The target was a bacterial transcriptional regulator of the ArsR family. Its binding site was a broad, mostly helical surface formed by segments near both ends of the chain, with aromatic and aliphatic side chains lying among charged ones.

Target sequence: MVNQYEDNLNEIFHALSDPTRREIVYMMAQKERTVSELAEPFDMSLAAISKHIKVLERANLVERNVRGRTHICRLNAASLSQVSEWLRFYERFWSNRFDPLEKELIKAQKKEH

The starting design was a minibinder of 78 residues in four helices.

Starting sequence: SLVRRLQRLARRFLELEARADRNDPADMARLAEVRDQMREVHAAMFGEDSGIGQVLAALFKAAGLEEEFESFRAVLRQ

In silico complex, binder last:
Amino acid sequence: MVNQYEDNLNEIFHALSDPTRREIVYMMAQKERTVSELAEPFDMSLAAISKHIKVLERANLVERNVRGRTHICRLNAASLSQVSEWLRFYERFWSNRFDPLEKELIKAQKKEH
Amino acid sequence: SLVRRLQRLARRFLELEARADRNDPADMARLAEVRDQMREVHAAMFGEDSGIGQVLAALFKAAGLEEEFESFRAVLRQ
Repeated sequence: MVNQYEDNLNEIFHALSDPTRREIVYMMAQKERTVSELAEPFDMSLAAISKHIKVLERANLVERNVRGRTHICRLNAASLSQVSEWLRFYERFWSNRFDPLEKELIKAQKKEH
Repeated sequence: SLVRRLQRLARRFLELEARADRNDPADMARLAEVRDQMREVHAAMFGEDSGIGQVLAALFKAAGLEEEFESFRAVLRQ
């Protein structure tokens, strides 16, 4: 069985594997943007940029908000909270499992004296 | 994928740990090997030299979660 956090994390790493999508994310880290604004620095069609944004939406990194007729893209803070929860689980794994292991390995080294 | 590899290594570590004889150097070496493999995957996913790691740092900063991400990265330095 696959954990939903692990599926989401896989989607995030896939979404960020592409340099164009990484640049799109950097732009949205500055401020929220329309699709037209996101497309401006790239030599590609709006349809091509929209495909990149859909990949980011599928990973829950980006959400759209509608204000009148304008679709505004912004970073999804809730998605980052899920990644943060996974990172905290992993941090606890490190401290709970690896710190005791290190103590045992040091004891073994001292015995070899 | 790095996520799936990290998951498999974590499961292997727990399985080996459950069966390990702490007085058996071979058992302890196997645990240390899996730990070192997990460190390598972690650095590839989240290290400062990772393009994805750099973007994640910017994302967490923009979301007001920079401190949480930096706490996680401190694990690498151990």

All structures and binding effects described here were predicted by computation, and none was measured. Each mutant carried one or more substitutions in the binder and was compared with the template, meaning the best design up to that point.

I52T left the design an equally good binder in the prediction. Ile52, in helix 3, had rested against the target's Phe13 and Leu16. Threonine, also branched but smaller and polar, kept both contacts and added a hydrogen bond to the Leu16 backbone. The extra bond brought no evident benefit, and the starting design remained the template.

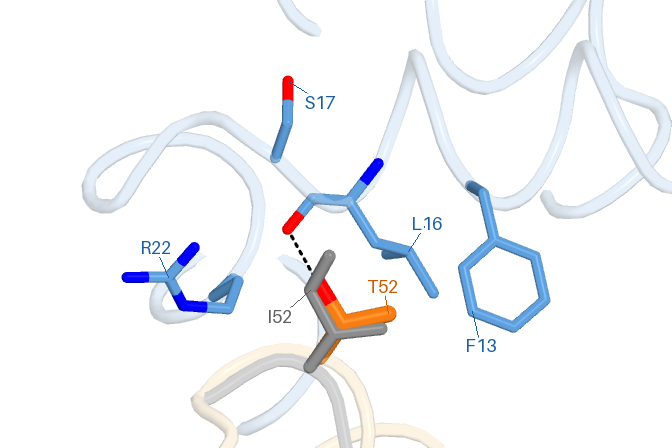
I52T beside target Phe13, Leu16, Ser17 and Arg22, with the old side chain in gray, the new one in orange and target residues in blue. In every panel, a dashed line is a polar contact in that particular model; some don't hold up in repeat predictions, and the text doesn't count them.

The L65M mutant was predicted to bind the target better. Leu65, in helix 4, had made no steady contact, whereas the longer, more flexible methionine reached the target's Leu80, probably extending the hydrophobic interface. The binder's Ile52 also met target Ser17, and its Val55 formed a backbone hydrogen bond to target Tyr26, though its Phe60 lost target Ser84. L65M was carried forward.

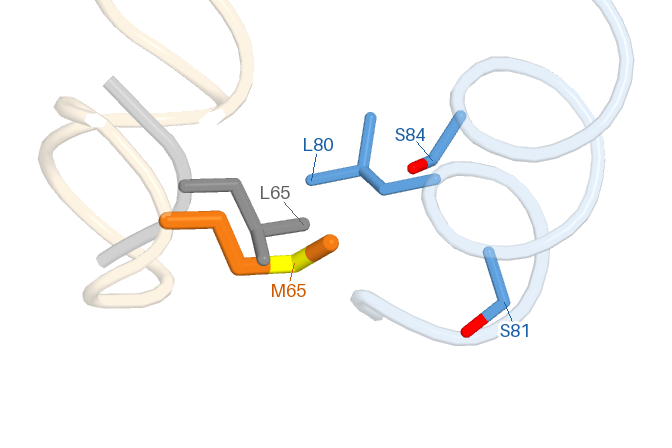
L65M with target Leu80, Ser81 and Ser84.

When the binder carried Q7N, R35Y and H42P, its predicted affinity fell. Asn7 traded the target's Glu6 for contact with Val2 and hydrogen bonding to Tyr90. In helix 2, Tyr35 stayed against target Phe98 and Leu101 but lacked the arginine's salt bridge to Glu102, while Pro42 kept target Trp94 and lost Tyr90. Proline tends to disrupt helices, making it a plausible but unproven cause. The template was unchanged.

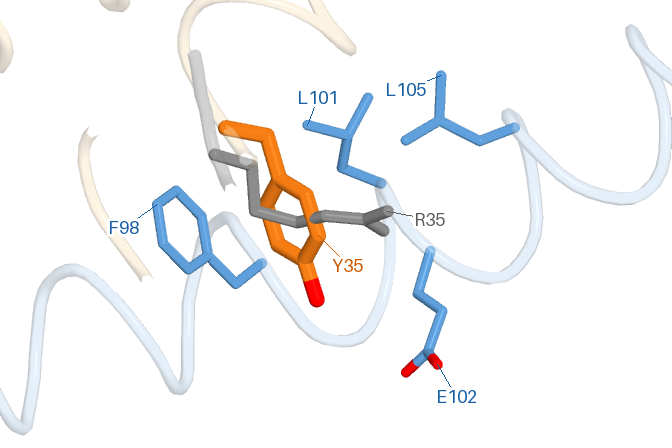
R35Y with target Phe98, Leu101, Glu102 and Leu105.

V3F and H42Q together made the design a stronger predicted binder. In helix 1, Phe3 kept the valine's contacts with target Leu9, Asn10 and Phe13, and its larger ring also reached Trp86. His42 had lain against target Tyr90 and Trp94, and the glutamine now hydrogen-bonded to Tyr90. The added aromatic contact, the new bond or both may have helped. Both substitutions entered the template.

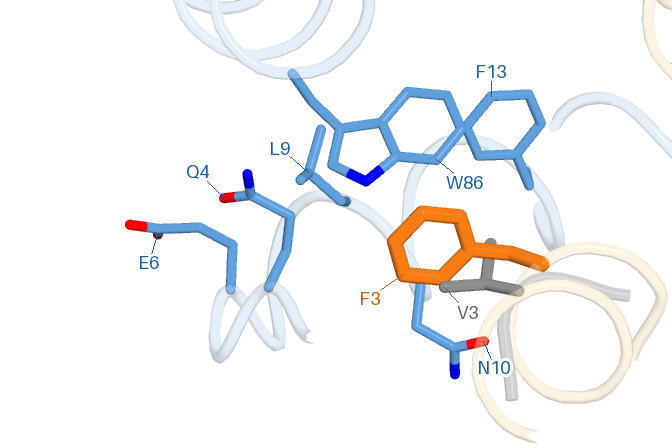
V3F among target residues including Leu9, Asn10, Phe13 and Trp86.

The F60L mutant was predicted to bind far worse. From helix 3, Phe60 had covered the target's Leu80, Val83, Ser84 and Leu87, of which leucine retained only Ser84 and Leu87. The binder's Ile52 and Leu56 also came away from target Leu16. The shorter side chain probably underfilled this patch and disturbed the seating of the helix. The template kept phenylalanine.

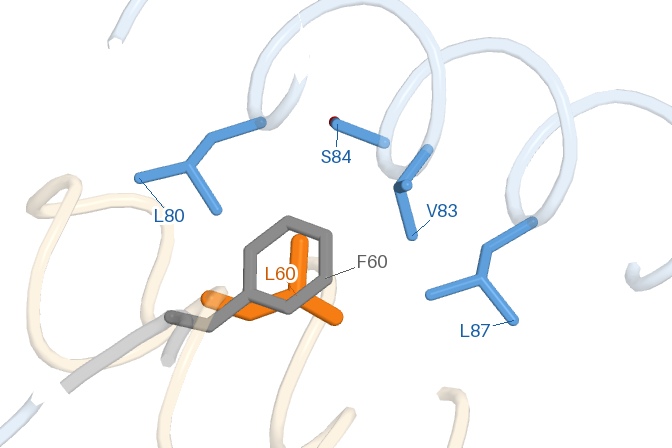
F60L with target Leu80, Val83, Ser84 and Leu87.

With R22Q, the binder's computed affinity dropped. Its Arg22, in a loop, had only grazed the target's Glu104, and glutamine found no lasting partner. Elsewhere, the binder's Ser1 and Arg4 lost target Asn10. Removing a positive charge near an acidic residue may have mattered, although so faint a contact did not fully explain the result. The substitution was dropped.

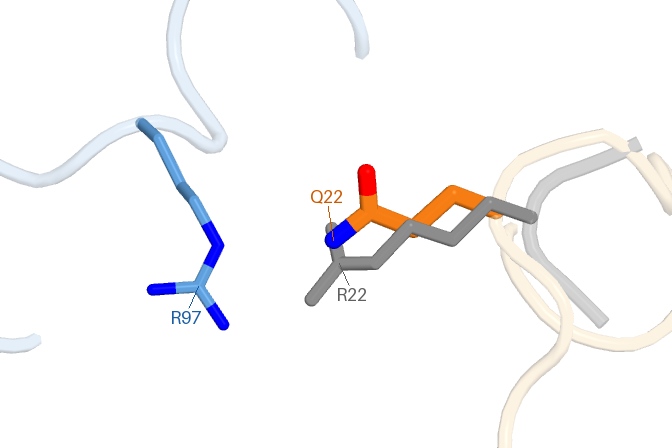
R22Q with target Arg97, the old binder overlaid on the new pose.

R35M yielded a stronger binder in the prediction. Arg35 had lain against the target's Phe98 and Leu101 and formed a salt bridge with Glu102. Methionine touched the same residues and Leu105 as well, while the binder's Arg39 took over the salt bridge. A flexible nonpolar chain seemed to suit this largely hydrophobic patch, with the charge supplied from one helical turn away. R35M joined the template.

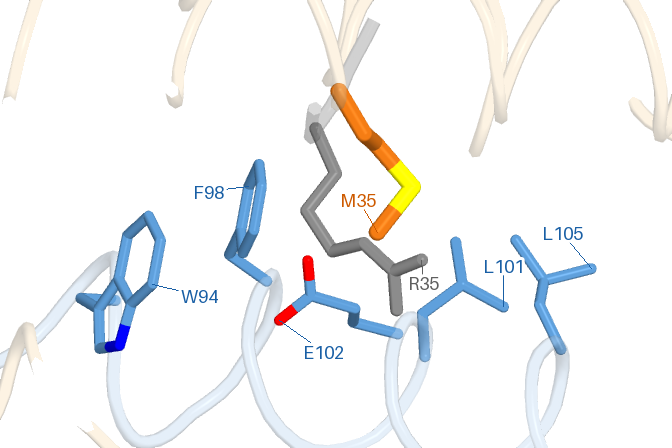
R35M with target Trp94, Phe98, Leu101, Glu102 and Leu105.

The A10I mutant was expected to bind about as well as the template. Ala10, in helix 1, had been at the edge of contact with target Phe93, and isoleucine settled against both Tyr90 and Phe93, while the binder's Phe3 lost target Glu6. More hydrophobic contact gave no net advantage here, so alanine stayed.

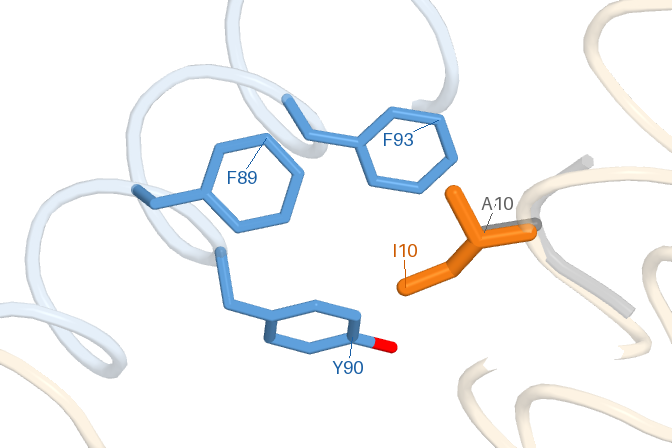
A10I with target Phe89, Tyr90 and Phe93.

Once the binder carried R4H, A32I and M35L, its predicted affinity declined. His4 still touched target Asn10 but lacked the arginine's salt bridge to Asp7. Ile32 firmed up the alanine's marginal contact with target Leu105. Leu35, however, met target Trp94 in place of Phe98, Leu101, Glu102 and Leu105. The losses at binder positions 4 and 35 may have outweighed the added contact, and none of the substitutions was kept.

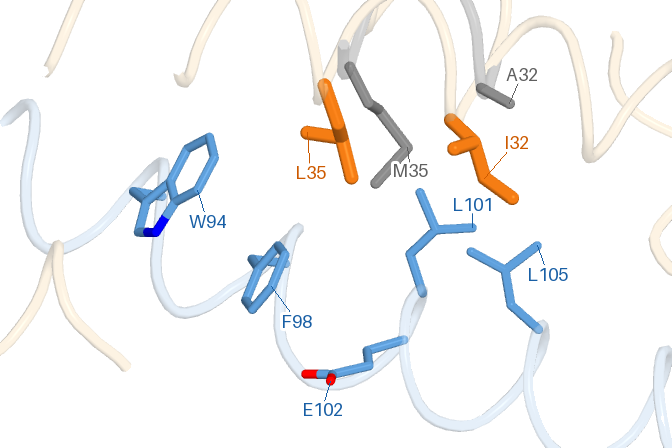
M35L and A32I with target Trp94, Phe98, Leu101, Glu102 and Leu105.

L56R and A63Q left the design a far weaker predicted binder. In helix 3 of the template, Leu56 sat against target Phe13 and Leu16, and Ala63 just brushed Leu80. The mutant could not be placed reliably on the target, so its contacts were unknown. Forcing a charge onto a hydrophobic surface was a likely cause, although a contribution from A63Q could not be excluded. The template stood.

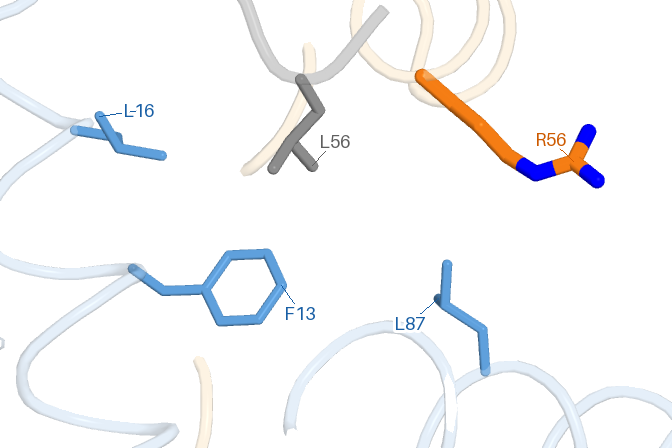
L56R with target Phe13, Leu16 and Leu87, the mutant overlaid on the template's pose.

The mutant combining F13W, R39Q and F60V was predicted to bind far worse, and no trustworthy complex emerged for it. The binder's Phe13 had contacted target Phe93, Arg97, Phe98 and Leu101, and its Arg39 had touched Trp94 and paired with Glu102. Glutamine removed that charge, and valine at position 60 was smaller even than the unfavorable leucine. The separate effects could not be resolved, and the mutant was set aside.

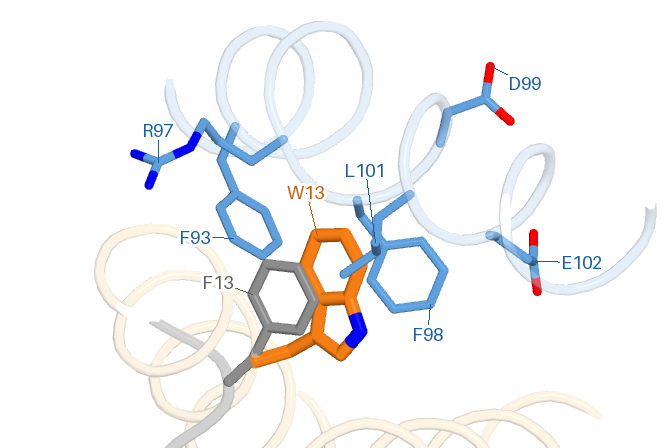
F13W with target residues including Phe93, Arg97, Phe98 and Leu101, the mutant overlaid on the template's pose.

With Q42N, L59M and F60M, the binder's predicted affinity rose. Asn42 preserved the glutamine's hydrogen bond to target Tyr90 and its contact with Trp94. Met59 kept target Val25 and Leu80 and exchanged Leu75 for Leu16. Met60 gave up target Leu80 but held Ser84, Leu87 and, unlike the earlier leucine, Val83. The neighboring methionines may have been long and pliable enough to fit this surface together, though no single substitution could be credited. All three were carried forward.

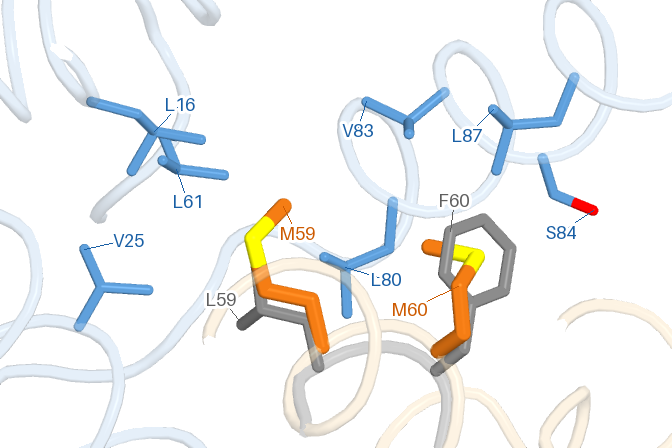
L59M and F60M among target residues including Leu16, Val25, Leu80, Val83 and Leu87.

M35E, V55A and A58E produced a weaker binder in the prediction. Glu35 left the methionine's patch around target Phe98 and Leu101, touching Trp94 and pairing with Arg97, which lost its salt bridge to the binder's Glu17. Val55 had spanned target Leu16, Arg22, Val25 and Tyr26, but alanine reached only Arg22. Glu58 touched target Tyr26 as Ala58 had. Reduced hydrophobic coverage was the likely cost, and the template was retained.

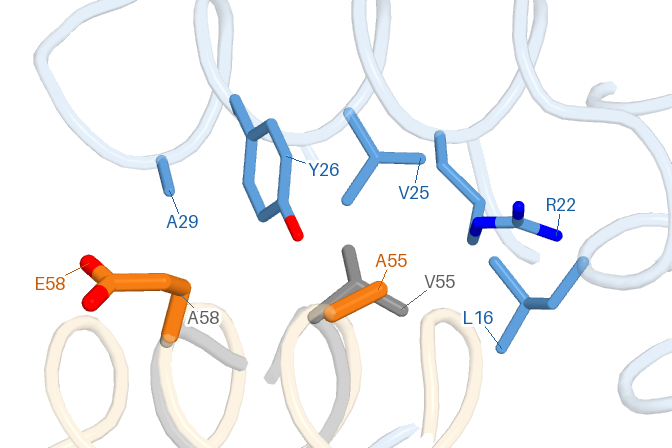
V55A and A58E with target Leu16, Arg22, Val25, Tyr26 and Ala29.

The L76K mutant was computed to bind far worse. Leu76, near the end of helix 4, had nestled against the target's Tyr90 and Trp94. Lysine kept only Trp94, and the binder's neighboring Val75 lost target Glu91. Beyond the lost contacts, partly burying a charge beside these rings was probably costly. Leucine stayed in the template.

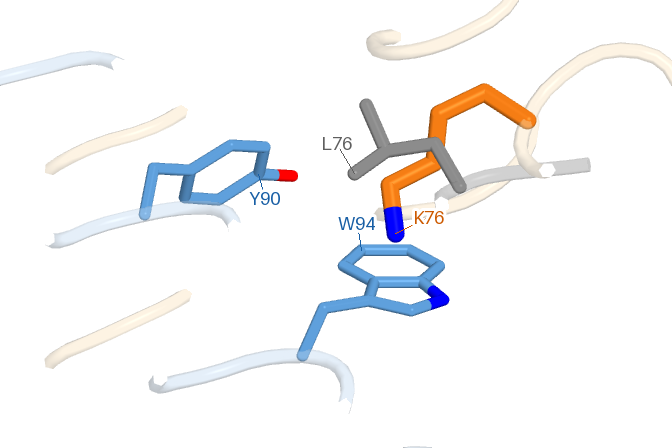
L76K with target Tyr90 and Trp94.

When the binder carried Q78Y, its predicted affinity held steady. The terminal Gln78 had only skimmed the target's Asp99 and Glu102, and tyrosine made no persistent contact. This end of the chain appeared to contribute little with either side chain, and the substitution was not adopted.

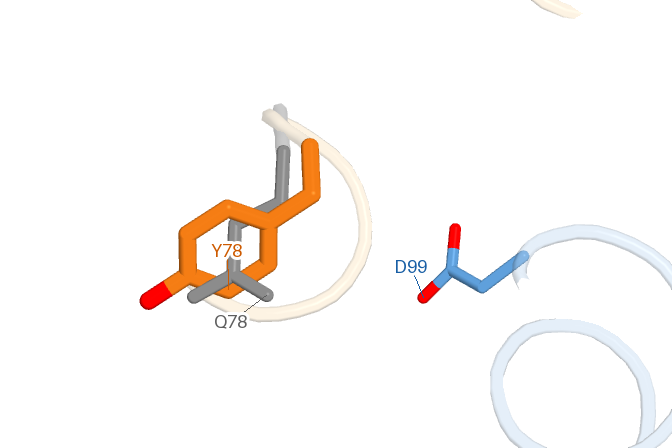
Q78Y with target Asp99.

F3V, M35F and I52K left the design a far weaker predicted binder, with no dependable bound arrangement to inspect. F3V removed the ring that had reached target Trp86, M35F put a rigid ring where methionine had fitted against target Phe98 and Leu105, and I52K placed a charge where isoleucine had met target Phe13. Any of these could have contributed, and none was kept.

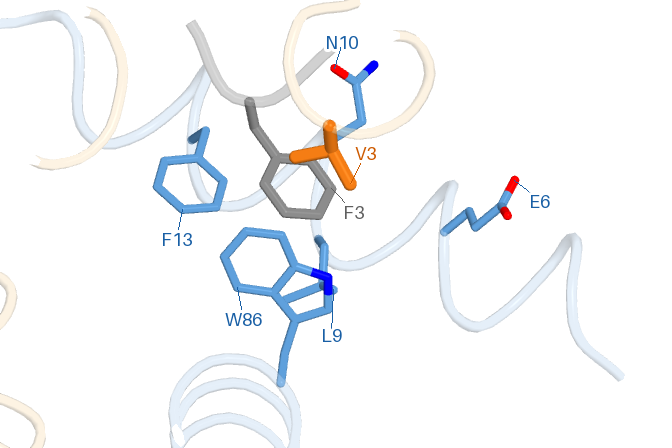
F3V with target Glu6, Leu9, Asn10, Phe13 and Trp86.

The mutant with F13W and M60W was predicted to bind worse. The binder's Trp13 kept the phenylalanine's contacts with target Phe93, Arg97, Phe98 and Leu101, and Trp60 added target Leu80 to those of the methionine. These contacts did not explain the decline. The bulkier rings may have shifted the fit elsewhere, since the binder's Met35, Asn42 and Phe46 lost target Leu105, Trp94 and Tyr90, respectively, while other contacts formed. The template did not change.

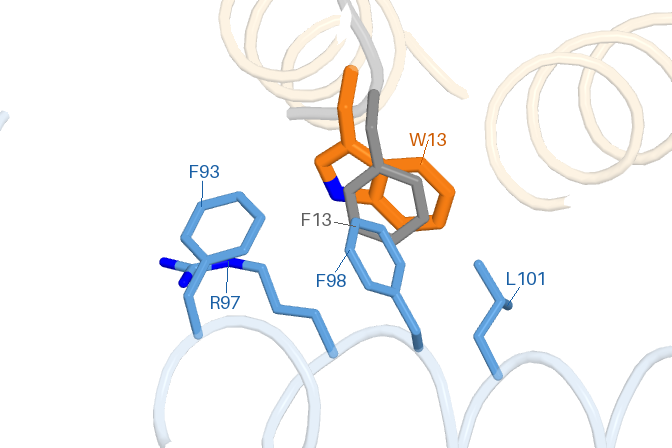
F13W with target Phe93, Arg97, Phe98 and Leu101.

With L14W, N42Y and I52Y, the binder's computed affinity fell sharply. Trp14 added target Phe89 to the leucine's contact with Phe93. Tyr52 extended from target Phe13 to Leu16 and Ser17 and hydrogen-bonded to the Phe13 backbone. Tyr42 stayed against target Tyr90 and Trp94 but lacked the asparagine's hydrogen bond. The binder's Phe46 and Leu76 also lost Tyr90, and its Met38 lost Trp94, suggesting that the added bulk disturbed the fit around these target rings. The mutant was not carried forward.

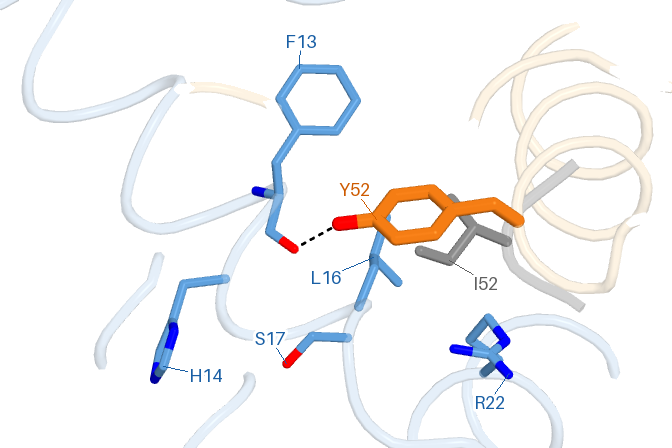
I52Y with target Phe13, His14, Leu16, Ser17 and Arg22.

The best design overall was the template formed by Q42N, L59M and F60M. It differed from the start by V3F, R35M, H42N, L59M, F60M and L65M, and it was predicted to bind far better, through a confidently modelled interface.

Final sequence: SLFRRLQRLARRFLELEARADRNDPADMARLAEVMDQMREVNAAMFGEDSGIGQVLAAMMKAAGMEEEFESFRAVLRQ

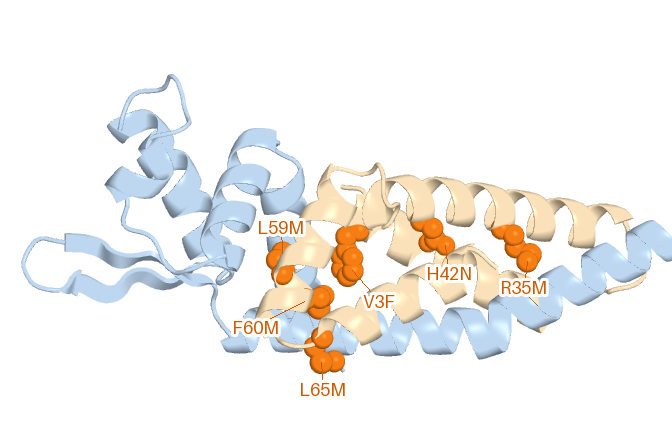
The whole final complex, with the target in pale blue, the binder in pale orange and the side chains that differ from the start as orange spheres.

Taken together, the predictions favored a binder that covered the target's hydrophobic surface with closely fitted side chains. Around target Trp86, Tyr90 and Trp94, this meant phenylalanine at binder position 3, a hydrogen-bonding amide at 42 and leucine at 76, alongside the binder's Phe46 and Phe72, which were never varied. The patch around target Phe98 and Leu101 was best served by the binder's Phe13 and Met35. Along helix 3, the favored design used Ile52, Val55 and Leu56 to cover the region of target Phe13 and Leu16, with threonine tolerated at 52. Long, flexible nonpolar chains at binder positions 59, 60 and 65 suited the region from target Leu80 to Leu87. At the edges, the binder's Arg4, Glu17, Arg22 and Arg39 paired with target Asp7, Arg97, Glu104 and Glu102, respectively. Among the gains, only those from methionine at 35 and 65 were isolated by single substitutions.

The predictions most clearly disfavored leucine at binder position 60 and lysine at 76, and to a lesser degree glutamine at 22. Combined mutants, with less certainty about the cause, also argued against charges at 52 and 56, alanine at 55, proline or tyrosine at 42, and tryptophan at 13 and 60. Larger side chains often touched more of the target without improving predicted binding, so the preference was for enough reach to fill each patch while leaving the neighboring contacts in place.